# A nanobody against an ANTAR domain

How does a binder cover exposed leucines without stranding the charged groups beside them? That was the problem posed by this site on an ANTAR domain-containing protein from Micromonosporaceae, where greasy helical surface lay among acidic and other polar side chains.

The target sequence: MQTALRSRVLIEQAKGVLAERLKLDMAEAFTLLRGDARNHNRRLSDLAQAIVDGTEQIPPATVANPPR

The starting nanobody: QVQLVESGGGLVQPGGSLRLSCVDSRSIISTYINNWYRQAPGKERELVAALTTGGNPRYADSVKGRFTISRDNAKNTVYLQMRDLKPEDTAVYYCNLLSLSSGGGSPWGQGTQVTVSS

Here is the predicted structure of the unmutated complex.
């Protein structure tokens, strides 16, 4: 119970970060979060935690840097 | 592993139109924000258009009203429809995906050359 609640909180927090940083609605943010986690074989809650604590830094939607 | 392939570029006269395609071998374009960039010789690469996971488009001011980004999930393809092309649109055009995981973004492809010549 506590683990499932903690994971849900982290996921909602990460969605909020994505929605604000990337100017997405909450459904769009969840699609991105879930898709990236699946595509990198990461637990959704682990990716969410990394976004919330800043381990994964989210680039701004409107800024592009030249490729290295 | 991940490969995005751009095509559809060419030589056109001012006022002409082209449709660029970006094909994704992994079938993941709908799970990411899809971007089109361009780079002219001697200039920095710039974001031209973006399409969110929900299908909401965004454009650089220099192309608003002339370019349209879209996606066909069944074909794993993102398009950039360019209309009323101008010489300043001359550049190599690249597509890319915005990734959340560090080091997980798609590599840059070869791009597709667009040349608008009077």
């Amino acid at each position: 119970m506590q683990t499932a609640l903690r994971s849900r909180v982290l996921i909602e927090q990460a969605k909020g970060v994505l929605a604000e940083r990337l100017k997405l609605d909450m459904a769009e943010a969840f699609t991105l979060l879930r898709g990236d986690a699946r595509n990198h074989n990461r637990r959704l809650s682990d990716l969410a935690q990394a976004i919330v604590d800043g381990t994964e830094q989210i680039p701004p939607a409107t800024v592009a840097n030249p490729p290295r | 592993q991940v490969q995005l392939v751009e095509s559809g570029g060419g030589l056109v006269q001012p006022g002409g139109s082209l449709r660029l395609s970006c094909v994704d071998s992994r079938s993941i374009i709908s799970t990411y924000i899809n971007n089109w960039y361009r780079q002219a010789p001697g200039k920095e690469r710039e974001l031209v258009a973006a399409l969110t996971t929900g299908g909401n488009p965004r454009y650089a001011d220099s192309v608003k009203g002339r370019f349209t980004i879209s996606r066909d999930n069944a074909k794993n393809t993102v398009y950039l429809q360019m209309r009323d092309l101008k010489p300043e649109d001359t550049a190599v055009y690249y597509c890319n995906l915005l990734s959340l995981s560090s080091g997980g973004g798609s590599p840059w492809g070869q791009g597709t050359q667009v040349t608008v010549s009077s």

Every structure and outcome here reflects a computed prediction, and none comes from an experiment. Numbering runs sequentially along each chain, without an antibody scheme. Mutations always belong to the binder, and target residues are identified as such. At each step, a script mutated the best design so far, the incumbent.

## CDR2 and its neighbouring loops

We began with T52->V/S102->D/G104->R. In CDR2, T52 lay against target L24 and hydrogen-bonded to target E28. In CDR3, S102 bonded to target E56, and G104 grazed target H40. Predicted affinity for this variant went down, and the starting design stayed. No reliable binding arrangement emerged. Valine lacks threonine's hydroxyl, and aspartate might repel the nearby glutamate, but neither could be singled out.

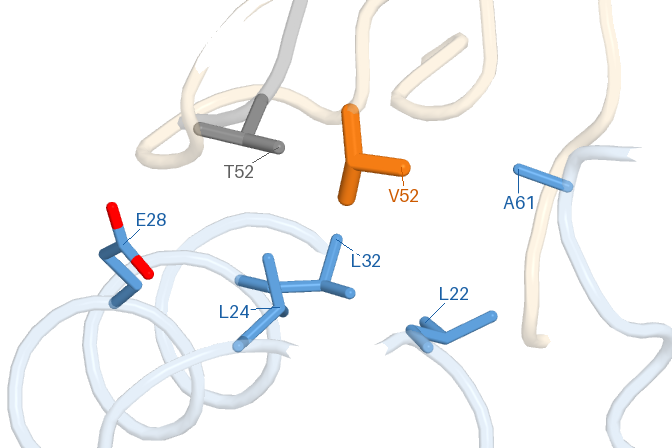
T52->V near target L24 and E28, with the old side chain gray, the new one orange and target residues blue. These views use one predicted model apiece and draw its polar contacts as dashes; the discussion ignores those that don't recur across predictions.

Next came T53->S, at a CDR2 threonine that bonded to the backbone of target E28 and rested on target T31 and L32. The result was predicted to bind about as tightly as the incumbent and was not kept. Serine retained only the packing on target T31, and the binder's own T31 lost its bond to target N39. Those interactions seemed dispensable.

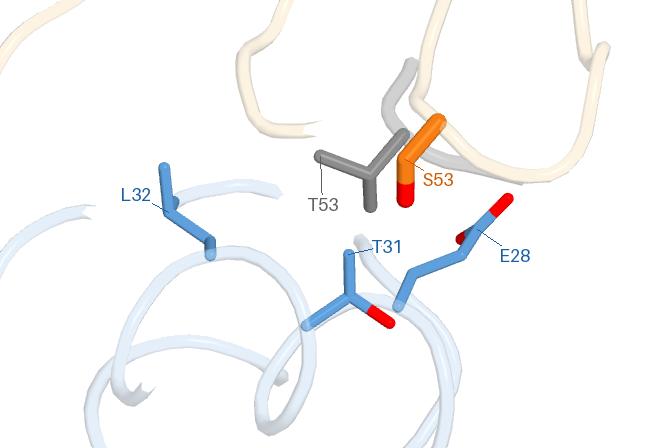
T53->S beside target E28, T31 and L32.

Then we had T31->A/Y59->L/S101->T. The binder's T31, in CDR1, touched target G35 and bonded to target N39, while Y59 in CDR2 had no consistent partner. S101, in CDR3, bonded to target D36 and R42 and leaned on target H40. It seemed that this combination left predicted affinity higher, and it became the incumbent.

A31 kept the packing without the bond, L59 had no steady contact, and T101 preserved all of serine's interactions. G54 lost its backbone bond to target E28. Threonine's branching may have steadied CDR3, but the contacts did not explain the gain, and the credit belonged to the set.

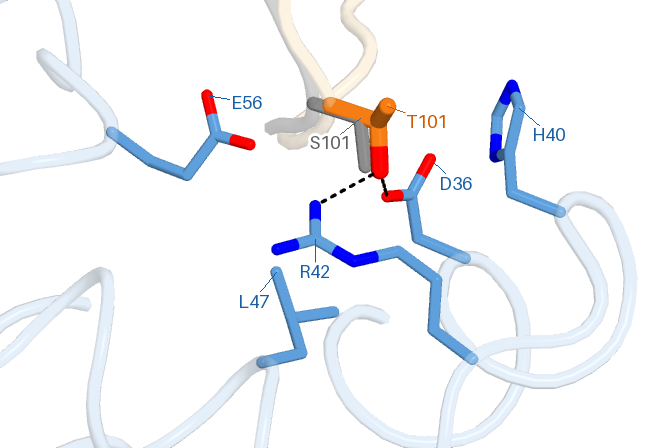
S101->T among target D36, H40 and R42.

## Around the target's D36 and E56

Y32->E/S99->D/S102->R involved Y32 of CDR1, which covered target L32 and D36 and bonded to target D36 and N39. S99 of CDR3 also bonded to that aspartate, and S102 to target E56. Predicted affinity fell sharply, and the variant was dropped. It had no convincing docked structure, plausibly because carboxylates had replaced hydrogen-bond donors beside an acidic residue.

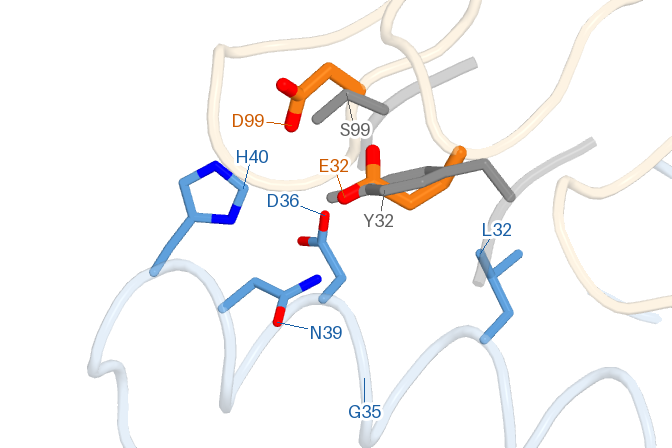
Y32->E and S99->D near target L32, D36 and N39.

The following step tested S102->R alone, replacing a serine that held target E56 through both backbone and side chain. The modelled binder was about as tight as the incumbent, which stayed. Arginine kept the backbone bond but formed no salt bridge. The serine hydroxyl therefore looked optional, and the preceding collapse more likely arose from the acidic substitutions.

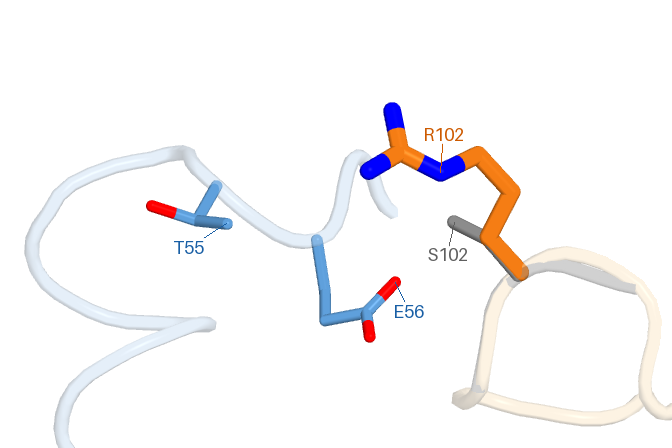
S102->R beside target T55 and E56.

## The leucine-rich face

Y32->H/T53->Q/L100->H changed the tyrosine over target L32 and D36, the threonine by target E28, and a CDR3 leucine. That L100 nestled among target L18, L32, L33, L47 and I58, and its backbone bonded to target D36. These mutations appeared to leave predicted affinity far lower and were discarded. The complex could not be placed with confidence. Burying polar histidine in a hydrocarbon pocket was a likely cost, although the other changes may have contributed.

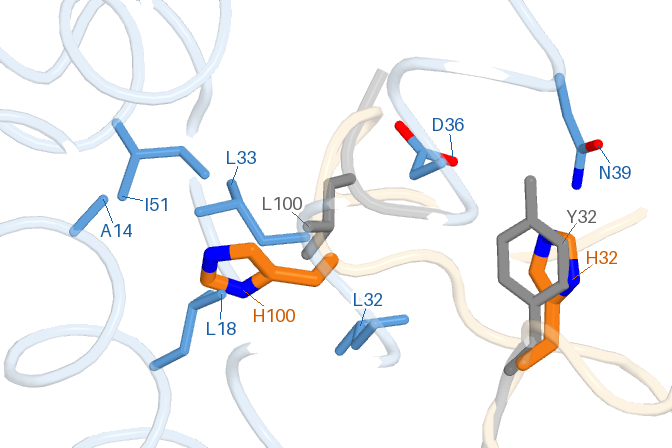
L100->H and Y32->H near target L18, L32, L33 and D36, with the variant laid onto the earlier design's pose.

In Y32->S/L98->F/T101->S, the same tyrosine changed along with L98, a CDR3 residue lying on target L22, and T101, which bonded to target D36 and R42. Predicted affinity went down, so the incumbent remained.

S32 only brushed target L32, while F98 reached target L22, L32 and P59, and S101 matched threonine's contacts. Elsewhere in CDR1, I28 and A31 lost their packing, and I33 shifted from target L22 to L32. Losing the tyrosine may have unseated that loop, at a cost that the new contacts could not repay.

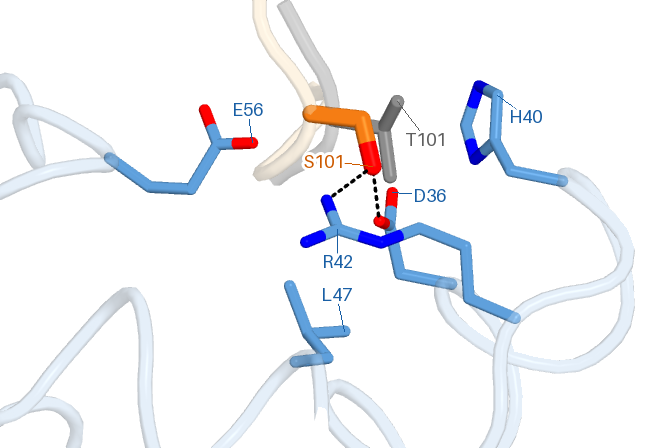
T101->S near target D36, H40 and R42.

We then evaluated I33->Y/R58->S/L100->F. I33 in CDR1 rested on target L22 and L24, R58 in CDR2 bonded to the backbone of target L22 and K23, and L100 filled its pocket. The result was predicted to be a much looser binder and was set aside. No dependable complex was found. Aromatic rings may have crowded spaces suited to aliphatic chains, but the simultaneous loss of arginine clouded that reading.

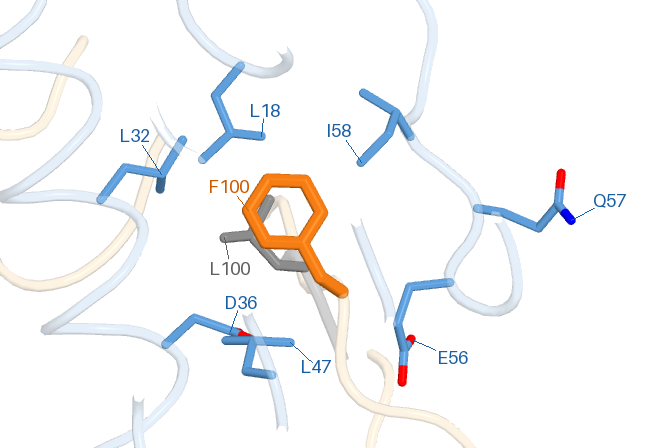
L100->F among target L18, L32, D36, L47 and I58.

## The turn by target E28

T53->P returned to the threonine that bonded to the backbone of target E28 and touched target T31 and L32. It seemed to raise predicted affinity, and this design became the incumbent. Proline packed only on target T31, while neighbouring G54 regained its backbone bond to target E28. Serine had given up the same contacts without benefit, so proline's ring perhaps helped by holding the turn in a suitable shape.

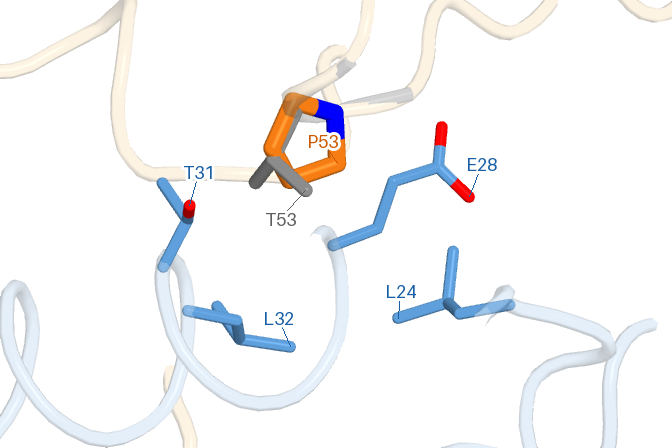
T53->P beside target E28, T31 and L32.

## CDR3 and the rim of the site

L59->P/S99->R/T101->I altered a CDR2 leucine that skimmed target V63, together with the CDR3 hydroxyls that bonded to target D36. Predicted affinity declined, and nothing was carried forward.

The new proline had no steady partner, and R99 bonded to target H40 instead. I101 kept its backbone bond and packed on target H40, L47 and E56, but lost the side-chain bonds to target D36 and R42. L100 also lost touch with target L47, I51 and I58, suggesting that the small hydroxyl residues had helped to seat it.

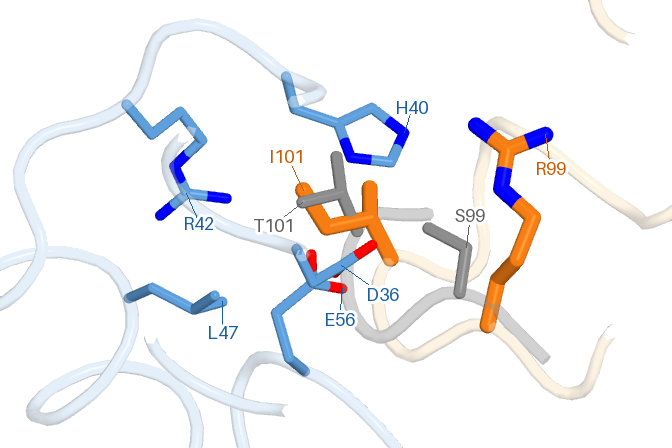
T101->I and S99->R near target D36, H40 and R42.

S102->R came up again, now in the design containing P53, where serine still bonded to target E56. Once more the computed binder was about as tight as the incumbent and was not adopted. Arginine preserved the backbone bond and reached the backbone of target T55, apparently an even trade.

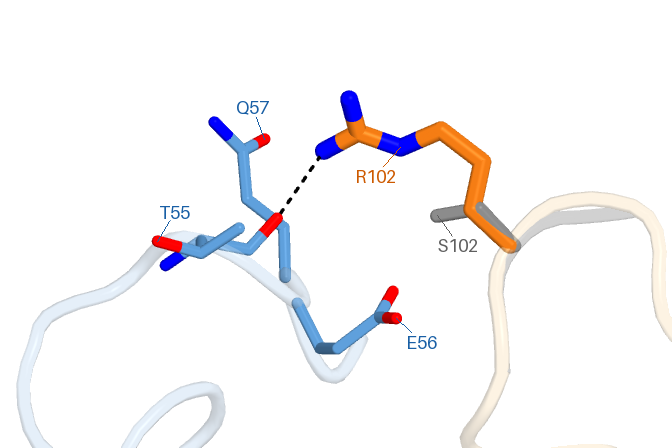
S102->R near target T55, E56 and Q57.

S106->A removed a hydroxyl farther along CDR3, where serine had no regular contact with the target. This appeared to leave predicted affinity where it was, so serine stayed. Alanine made no steady contact either, as might be expected away from the binding surface.

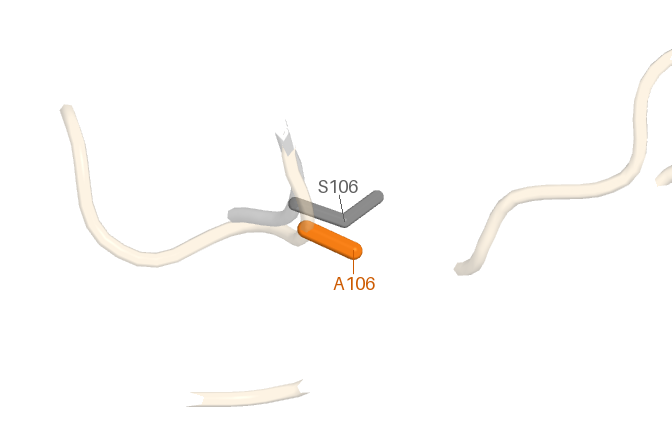
S106->A, with no target residue close enough to be drawn.

G104->N added a side chain where CDR3 just grazed target H40. Predicted affinity stayed about the same, and the incumbent stood. Asparagine packed on the histidine, but L100 lost contact with target L47 and I51. A gain at the rim may have been offset in the pocket.

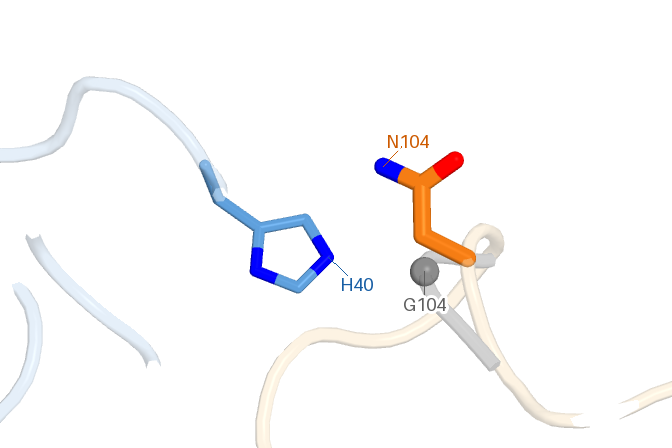
G104->N beside target H40.

## CDR2 and the target's tail

Next was P57->A, at a CDR2 proline in glancing contact with target P67. The resulting binder was predicted to be about as tight as the incumbent and was passed over. Alanine had no lasting contact, so that light touch on the tail probably contributed little.

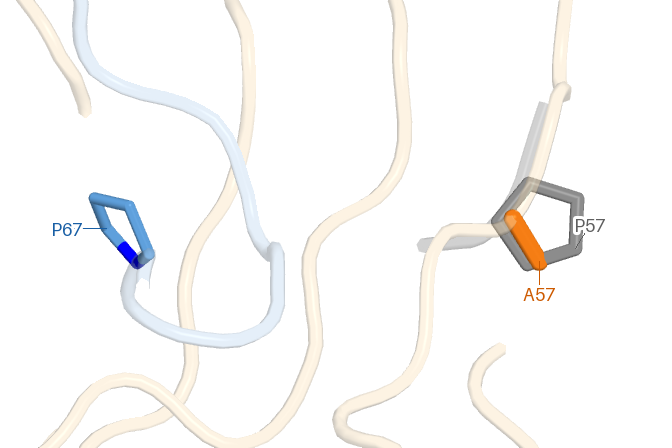
P57->A near target P67.

I28->D/A31->T/R58->S combined changes in CDR1 and CDR2. I28 lay on target N39, and A31 skimmed target T31, L32 and G35. R58 bonded to the backbone of target L22 and K23 and lay along target K23, V63 and P67. The set seemed to leave predicted affinity far lower and was rejected.

D28 and S58 had no steady partners, the restored threonine packed on target T31, and Y32 lost its bond to target D36. Weakening both loops at once could account for the size of the drop.

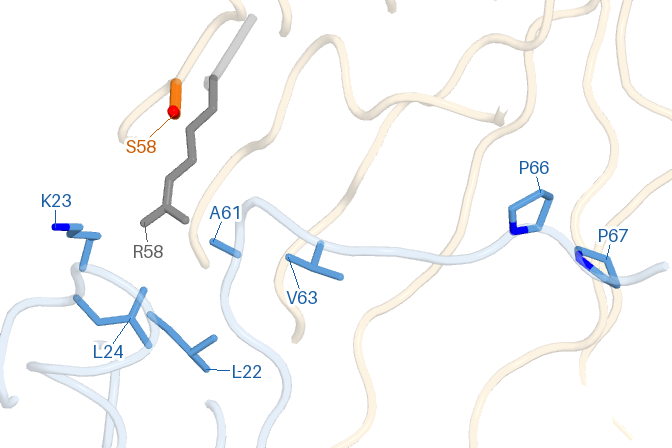
R58->S near target L22, K23, V63 and P67.

## Individual positions across the loops

T101->R replaced the threonine that bonded to target D36 and R42 and leaned on target H40. Predicted affinity went down, and threonine was retained. Arginine bonded to and packed on the histidine, but lost the other bonds and sat near the like charge of target R42. S99 also released target D36, and L100 lost target L18 and L33. Bulk and repulsion probably displaced the loop.

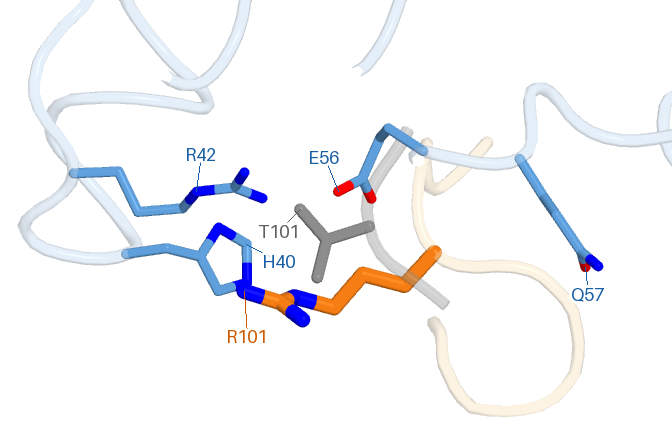
T101->R near target H40, R42 and E56, with the old binder laid onto the new pose.

R58->K kept the positive charge at the position that gripped the backbone of target L22 and K23. The result was a looser predicted binder, and arginine stayed. Lysine bonded only to the backbone of target K23 and lost arginine's packing, although framework Y37 picked up target P66. Charge alone seemed insufficient, since arginine's broad, flat guanidinium can span neighbouring carbonyls more readily than lysine's amine.

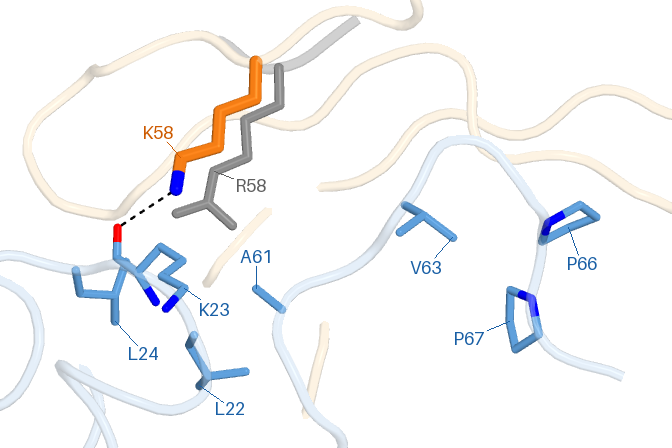
R58->K near target L22, K23 and V63.

G104->Y put a large ring in place of the glycine skirting target H40. It seemed to leave predicted affinity unchanged and was not kept. Tyrosine still only brushed the histidine, and L100 lost contact with target I51. As with asparagine, this position appeared to have room to spare but little to offer.

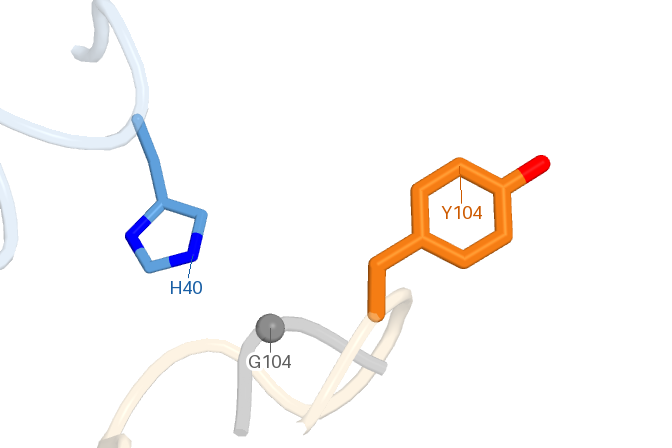
G104->Y beside target H40.

N34->T changed a CDR1 residue that had no consistent contact with the target. Predicted affinity went up, and the variant became the incumbent. Threonine had no steady partner either, and L100 lost its contact with target I51, so the contacts did not explain the gain. A β-branched residue may have supported the strand beneath the loop.

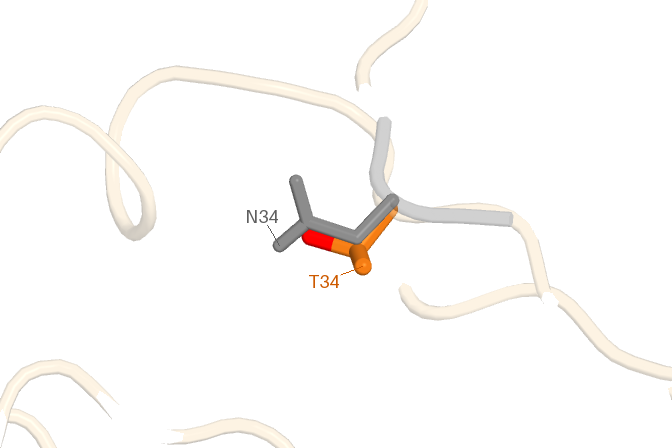
N34->T, with no target residue close enough to be drawn.

## What this target asks of a binder

The best design overall carried T31->A/N34->T/T53->P/Y59->L/S101->T. It was predicted to bind far better than the starting nanobody, with moderate confidence in the modelled interface.

Its sequence: QVQLVESGGGLVQPGGSLRLSCVDSRSIISAYITNWYRQAPGKERELVAALTPGGNPRLADSVKGRFTISRDNAKNTVYLQMRDLKPEDTAVYYCNLLSLTSGGGSPWGQGTQVTVSS

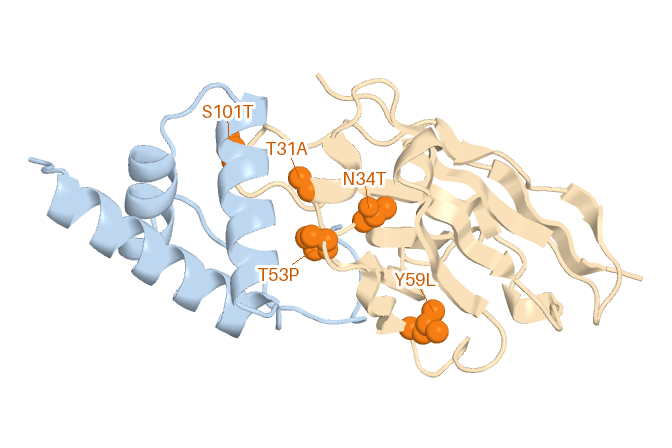
The whole final complex, with the target pale blue, the binder pale orange and side chains that differ from the start as orange spheres.

The predictions favored aliphatic side chains on the target's greasy face, with L100 in the pocket and I33 and L98 over target L22. Around target D36, they favored neutral hydrogen-bond donors: tyrosine at binder position 32 and small hydroxyl residues at 99 and 101. Much of this evidence came from combined mutations, so the individual preferences remained inferences.

In CDR2, single mutations supported arginine at 58, against the target's backbone, and proline at 53, in a turn where T52, G54 and N56 bonded to target E28. Threonine was preferred to asparagine at 34, away from the contact surface. Binder positions 57, 102, 104 and 106 tolerated the single changes tried, without predicted benefit.

The predictions argued against acidic side chains near target D36, a long positive side chain near target R42, and histidine or phenylalanine in the leucine pocket. They favored preserving the hydrophobic core and its ring of hydrogen bonds while refining the loops that presented them.